Side-chain substitutions in a minibinder for the UPF0246 protein EVA60_01450

A site that mixes basic, acidic and aromatic side chains poses a chemical problem: a binder must cover nonpolar surface while compensating the charged groups it strips of water. The site here belongs to the gammaproteobacterial UPF0246 protein EVA60_01450, and the binder has 63 residues.

Target sequence: MLAILSPAKSLNTDLSVDRSMITTPQFLEEATTLTNMMREFSPSDLASLMKLSDKLSALNAARFEQWSPDHQADDLLPAVYAFNGDVYQGLDVQTLGPDALNQLAGHVRILSGLYGLLRPFDAMRPYRLEMGTKLKGQAITSLPEFWKNKITQRLNADLNGAPLVNLASNEYSAAVDFRAIEGPVISPVFKDLKNGEYKIISFYAKRARGLLARFIVETDAQTVTDLQAFDDGGYRYSNKHSTLDAPCFIRDPEVR

Starting binder sequence: SYQDDVDDIDDPQELYDRIQSLMRELDENEAEYAAAGDGRLWRRKRRELEDLLDDFLEYYFGR

All structures are computed, and changes in binding are judged from the modelled interface, not by experiment. Substitutions are always in the binder. Each design is made from, and compared with, the incumbent, meaning the best design so far.

The first design combines D to E at position 4 with Y to F at position 59, and predicted affinity falls. In the first helix, binder E4 keeps the aspartate's hydrogen bond to target N170 but loses its packing there. In the third helix, binder F59 still lies against target F203 and Y204 and also reaches D86 and R207. This design alone cannot apportion the loss.

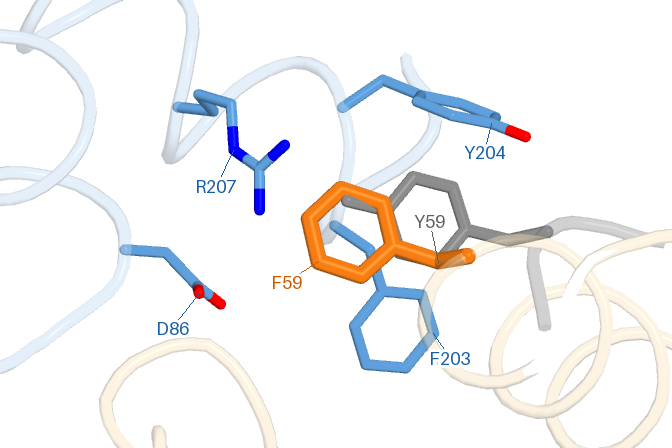
Y to F at binder position 59 with target D86, F203, Y204 and R207; close-ups show the old side chain gray, the new one orange and target residues blue. Only one of the repeated predictions is pictured each time, with dashes for its possible hydrogen bonds; the discussion ignores those that don't recur across predictions.

Pairing D to A at position 10 with F to V at position 56 is predicted to diminish binding sharply. Binder D10, in the loop after the first helix, forms a salt bridge with target K206, hydrogen-bonds to the D86 backbone and rests on G85, while binder F56 covers target F203. The variant has no reliable binding mode, and either the lost carboxylate or the lost ring could be responsible.

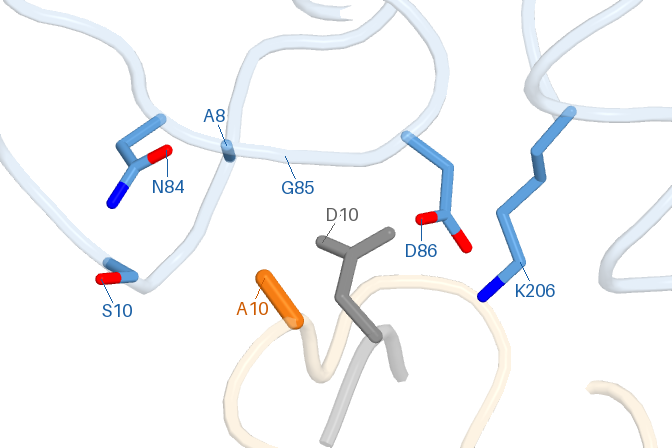
D to A at binder position 10, with target G85, D86 and K206.

On its own, Y to F at position 59 is predicted to be tolerated, with essentially no change, and the incumbent stays. Either ring packs against target F203 and Y204, so the hydroxyl appears dispensable. This points to E4 as the likelier liability in the first design.

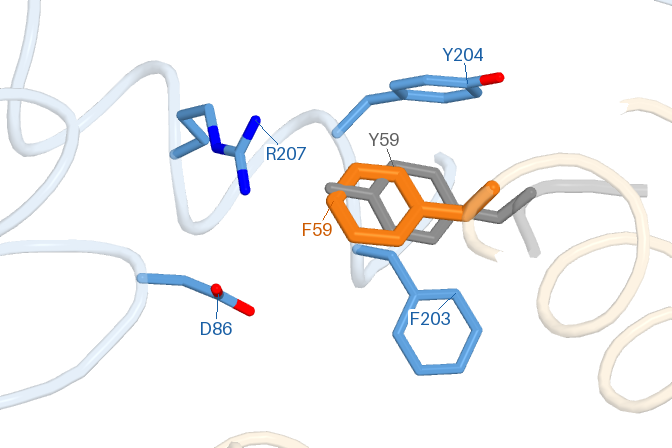
Y to F at binder position 59, with target F203 and Y204.

With D to F at position 10 and I to L at position 19, predicted affinity decreases steeply. The model cannot place this binder with confidence. Phenylalanine cannot reproduce the aspartate's polar bonds to target D86 and K206, whereas binder I19, in the second helix, has no persistent target contact to lose.

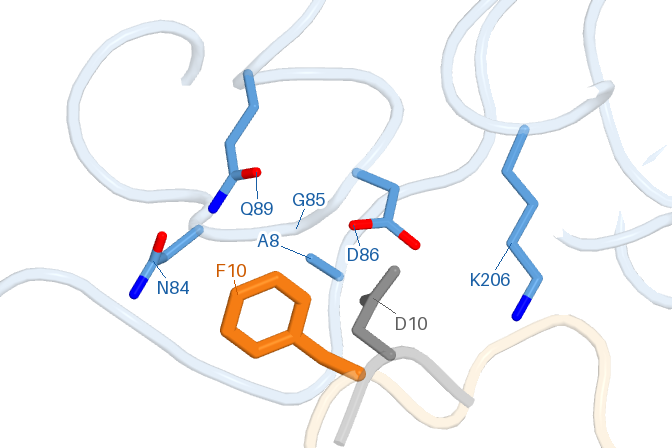
D to F at binder position 10, with target N84, G85, D86 and K206.

D to F at position 55 is predicted to be severely damaging. The third-helix aspartate pairs with target K194 while packing against I201 and F203. A ring might seem suited to those nonpolar neighbours, but no dependable complex emerges, suggesting that the charge, the compact size or both matter here.

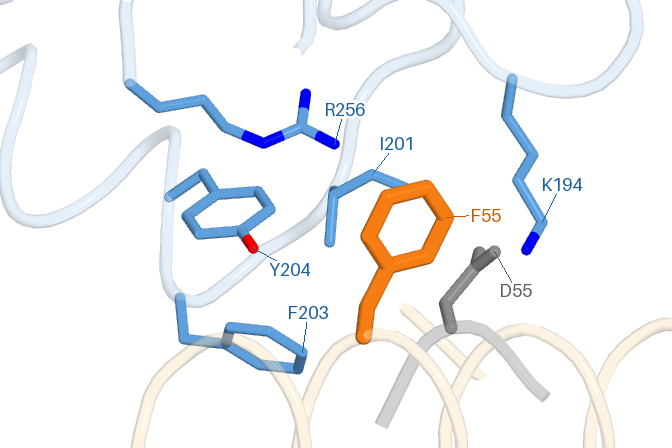
D to F at binder position 55, with target K194, I201 and F203.

Y to D at position 59 is expected to hurt badly. The tyrosine lies on target F203 and Y204, and without it the binder's placement becomes uncertain. A small, strongly hydrated carboxylate is plausibly a poor cover for aromatic surface.

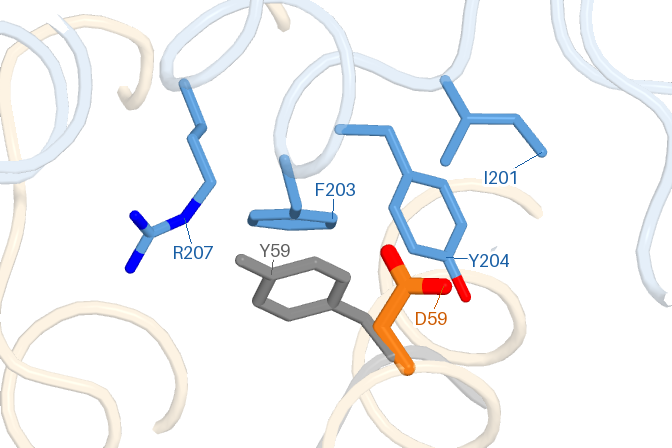
Y to D at binder position 59, overlaid on the earlier design's pose, with target F203 and Y204.

When D to F at position 10 is made alone, predicted affinity drops heavily. Again no credible pose is found, so the earlier substitution at 19 is not needed for this effect. The aspartate's bonds to target K206 and the D86 backbone apparently outweigh any repulsion from the D86 side chain.

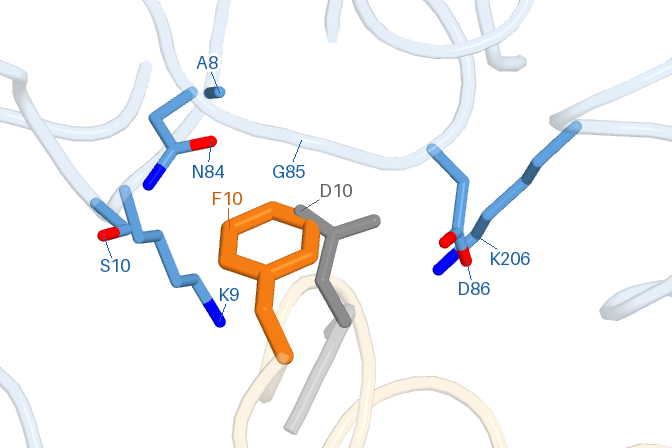
D to F at binder position 10, with target G85, D86 and K206.

Q to L at position 3 is predicted to diminish binding. The first-helix glutamine packs against target S202, which leucine only grazes. A bulky nonpolar group may suit this polar edge poorly, though so small a contact change explains little.

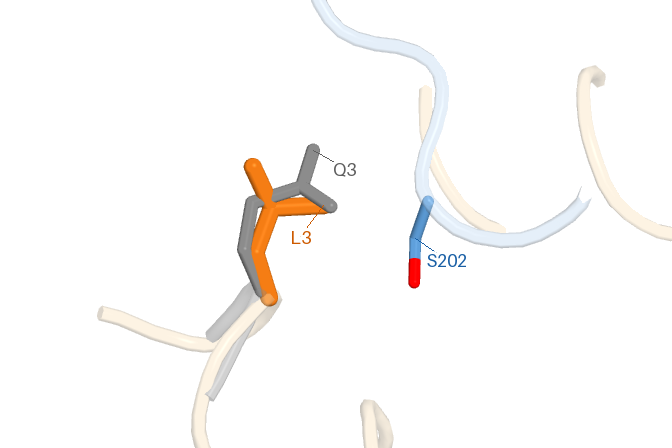
Q to L at binder position 3, with target S202.

Predicted affinity falls with D to N at position 7. This loop residue keeps its backbone hydrogen bond to target K206 but loses the salt bridge to R209 and the packing on S169. Binder D8 also loses its backbone bond to target K9. Because asparagine nearly matches aspartate in shape, charge is the probable cause.

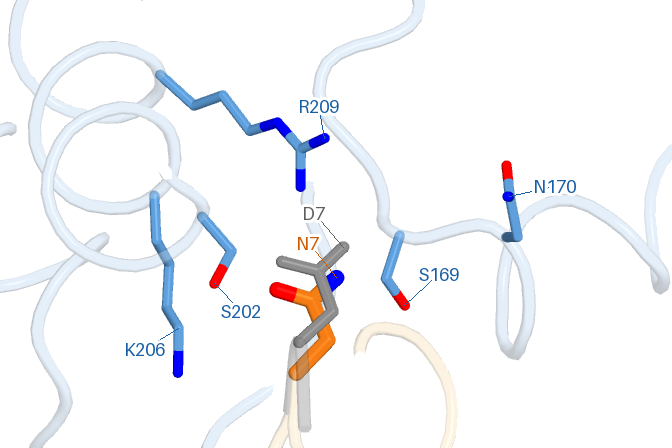
D to N at binder position 7, with target S169, K206 and R209.

Together, D to Q at position 7 and E to K at position 58 are predicted to be highly damaging. The first removes the partner of target R209, and the second puts a positive charge where the third-helix glutamate pairs with target K194. No pose is trustworthy, and the two effects cannot be separated.

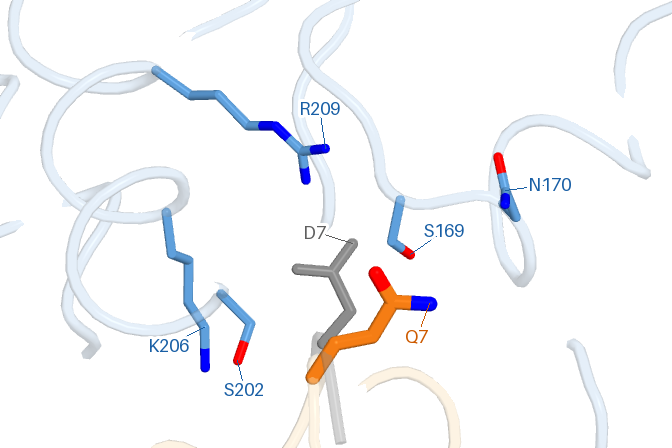
D to Q at binder position 7, with target S169, K206 and R209.

A design carrying D to L at position 7 and D to E at position 55 is expected to hurt binding. Binder L7 packs on target S169, S202 and K206 but cannot pair with R209. Binder E55 stays on target I201 and F203, yet both it and binder D54 lose their salt bridges to target K194. The added packing, and new hydrogen bonds from binder R18 and Y59, seemingly fail to compensate.

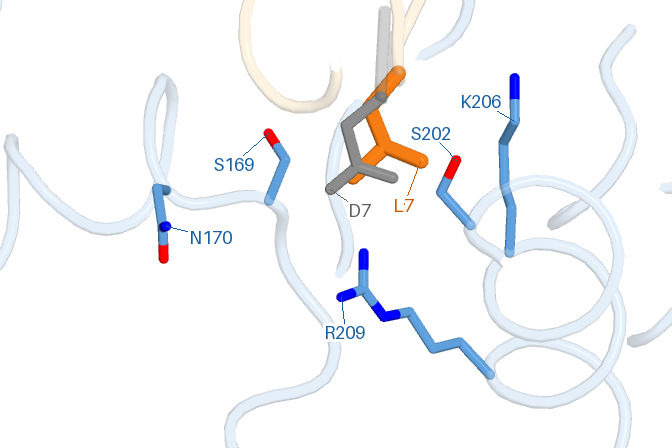
D to L at binder position 7, with target S169, S202, K206 and R209.

Q to M at position 20 with R to L at position 63 is predicted to boost binding, and this design becomes the incumbent. Neither the second-helix position nor the terminal one touches the target consistently, before or after, so contacts do not explain the gain.

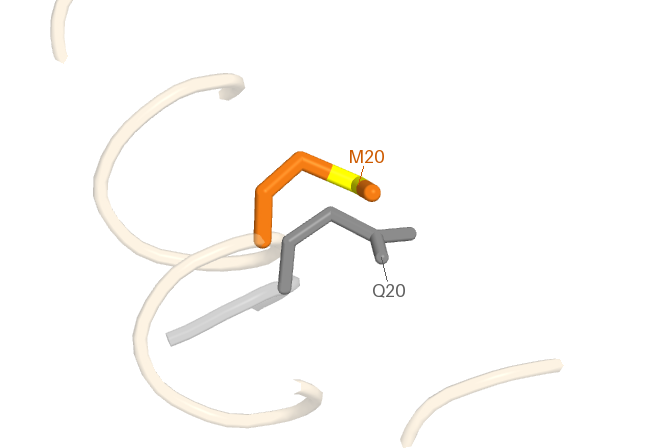
Q to M at binder position 20, with no target residue close enough to draw.

For Y to T at position 59, predicted affinity decreases greatly. Threonine still touches target F203 and Y204, and binder V6 gains contact with F203. Touching is evidently insufficient: a short, branched side chain probably covers less than a ring does, and it also favors helices less.

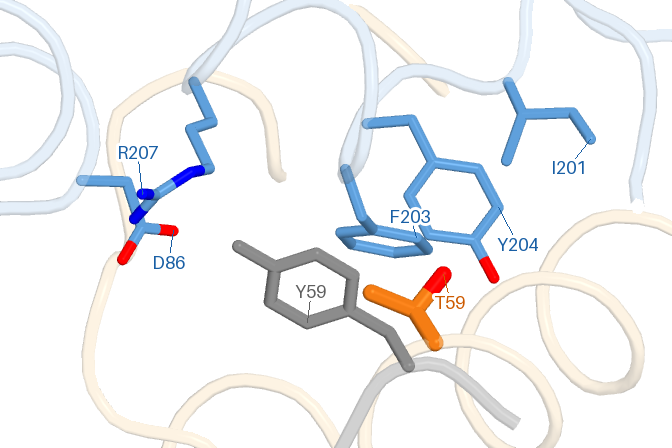
Y to T at binder position 59, with target F203 and Y204.

Q to A at position 3 and D to E at position 51 are jointly predicted to be advantageous, and both enter the incumbent. Binder A3 only brushes target S202, as leucine does, so close packing there seems unnecessary. In the third helix, binder E51 just reaches target K199, where aspartate has no lasting contact. Both new residues favor helices, which may contribute, but neither can be credited alone.

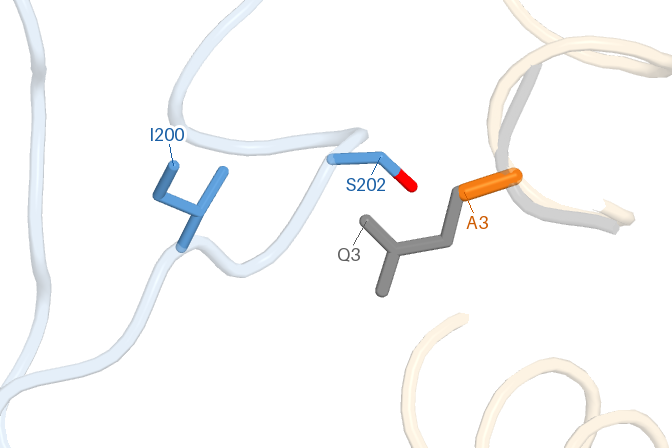
Q to A at binder position 3, with target I200 and S202.

D to M at position 4 is predicted to diminish binding substantially. Methionine packs against target N170 but loses the aspartate's hydrogen bond. Since glutamate keeps the bond and loses the packing, the position appears to favor a short polar side chain that provides both.

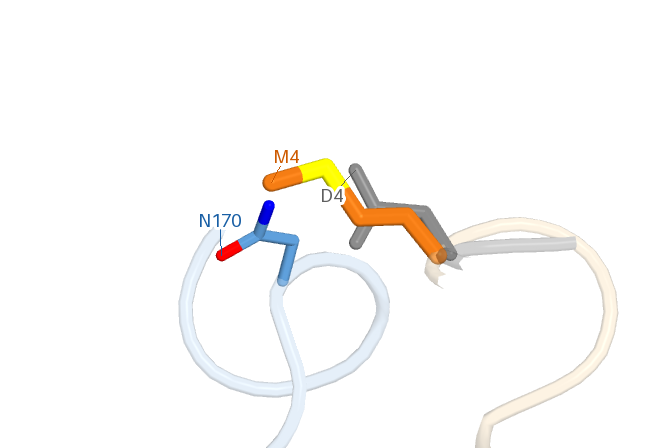
D to M at binder position 4, with target N170.

Predicted affinity rises with L to I at position 15, and the substitution is carried forward. Both isomers pack on target F203 from the second helix, but binder V6 and Y60 now meet that ring too. The shifted branch may let the surrounding side chains close around it more snugly.

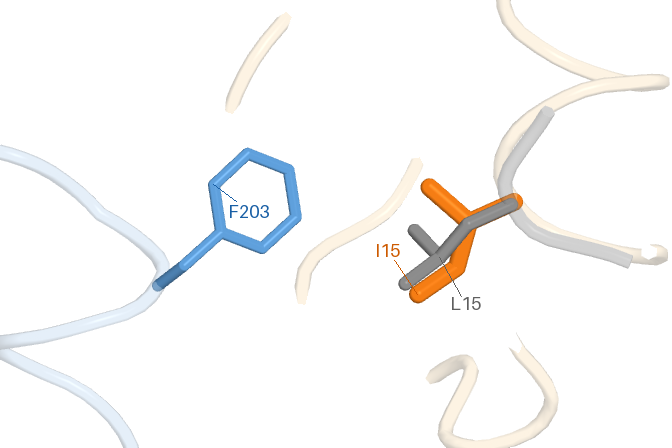
L to I at binder position 15, with target F203.

Combining E to D at position 51 with Y to N at position 59 is expected to hurt. The reversion gives up the marginal contact with target K199, and binder N59 meets target F203 and Y204 with a small amide in place of a ring. The loss fits an aromatic preference at 59, although either substitution could contribute.

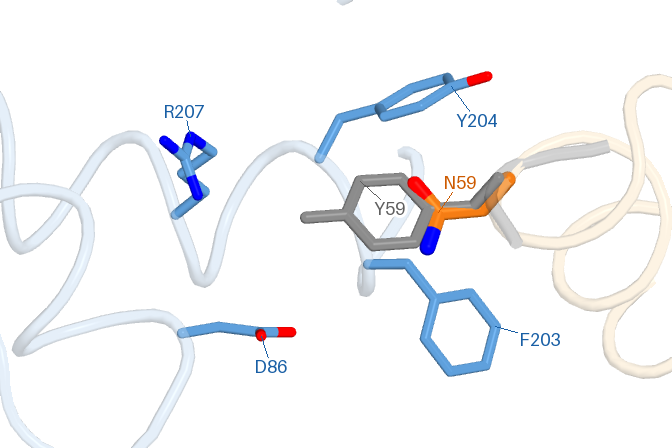
Y to N at binder position 59, with target F203 and Y204.

D to R at position 10 with E to A at position 14 is predicted to be very damaging. Arginine brings a like charge toward target K206, and alanine removes the second helix's salt bridge to target R128. The model settles on no convincing arrangement, and the share of each substitution is unknown.

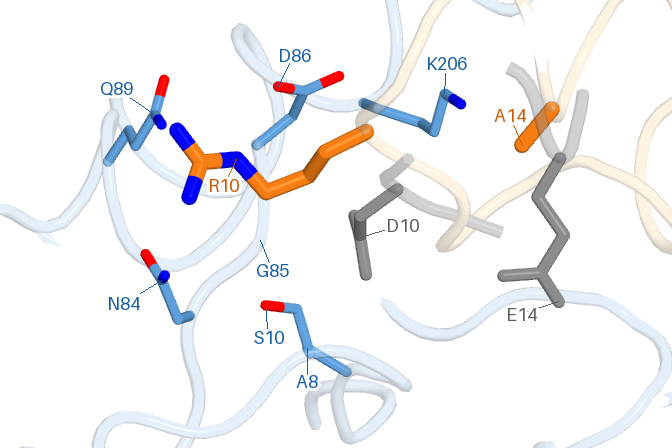
D to R at binder position 10 and E to A at 14, with target residues including G85, D86 and K206.

The best design overall is the one that introduces I15, and it also carries A3, M20, E51 and L63. Its interface is modelled with confidence, and its predicted affinity is far above that of the starting binder.

Final binder sequence: SYADDVDDIDDPQEIYDRIMSLMRELDENEAEYAAAGDGRLWRRKRRELEELLDDFLEYYFGL

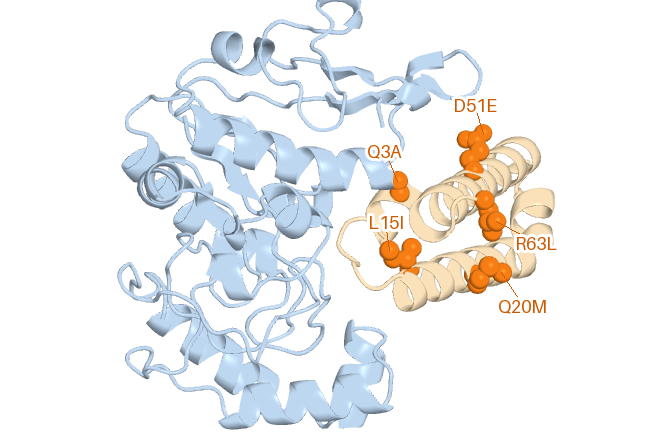
The final complex, with the target pale blue, the binder pale orange and side chains that differ from the start as orange spheres.

For this target, the predictions favor a nonpolar cluster supported by well-placed acids. Target F203 is surrounded by binder V6, I15, L52, F56, Y59 and Y60, with isoleucine preferred over leucine at 15 and an aromatic ring, tyrosine or phenylalanine, at 59. Aspartate is favored at binder position 4 for target N170, at 7 for R209, at 10 for K206 and the D86 backbone, and at 55 for K194. Binder E14 and E58 add salt bridges to target R128 and to K194 and R256, respectively, though neither is varied alone. The predictions argue against neutralizing, reversing or lengthening the interface aspartates, against small polar residues at 59, and against leucine at 3. The changes they reward are a subtle reshaping next to target F203 and substitutions at or beyond the rim that leave the acidic loop intact.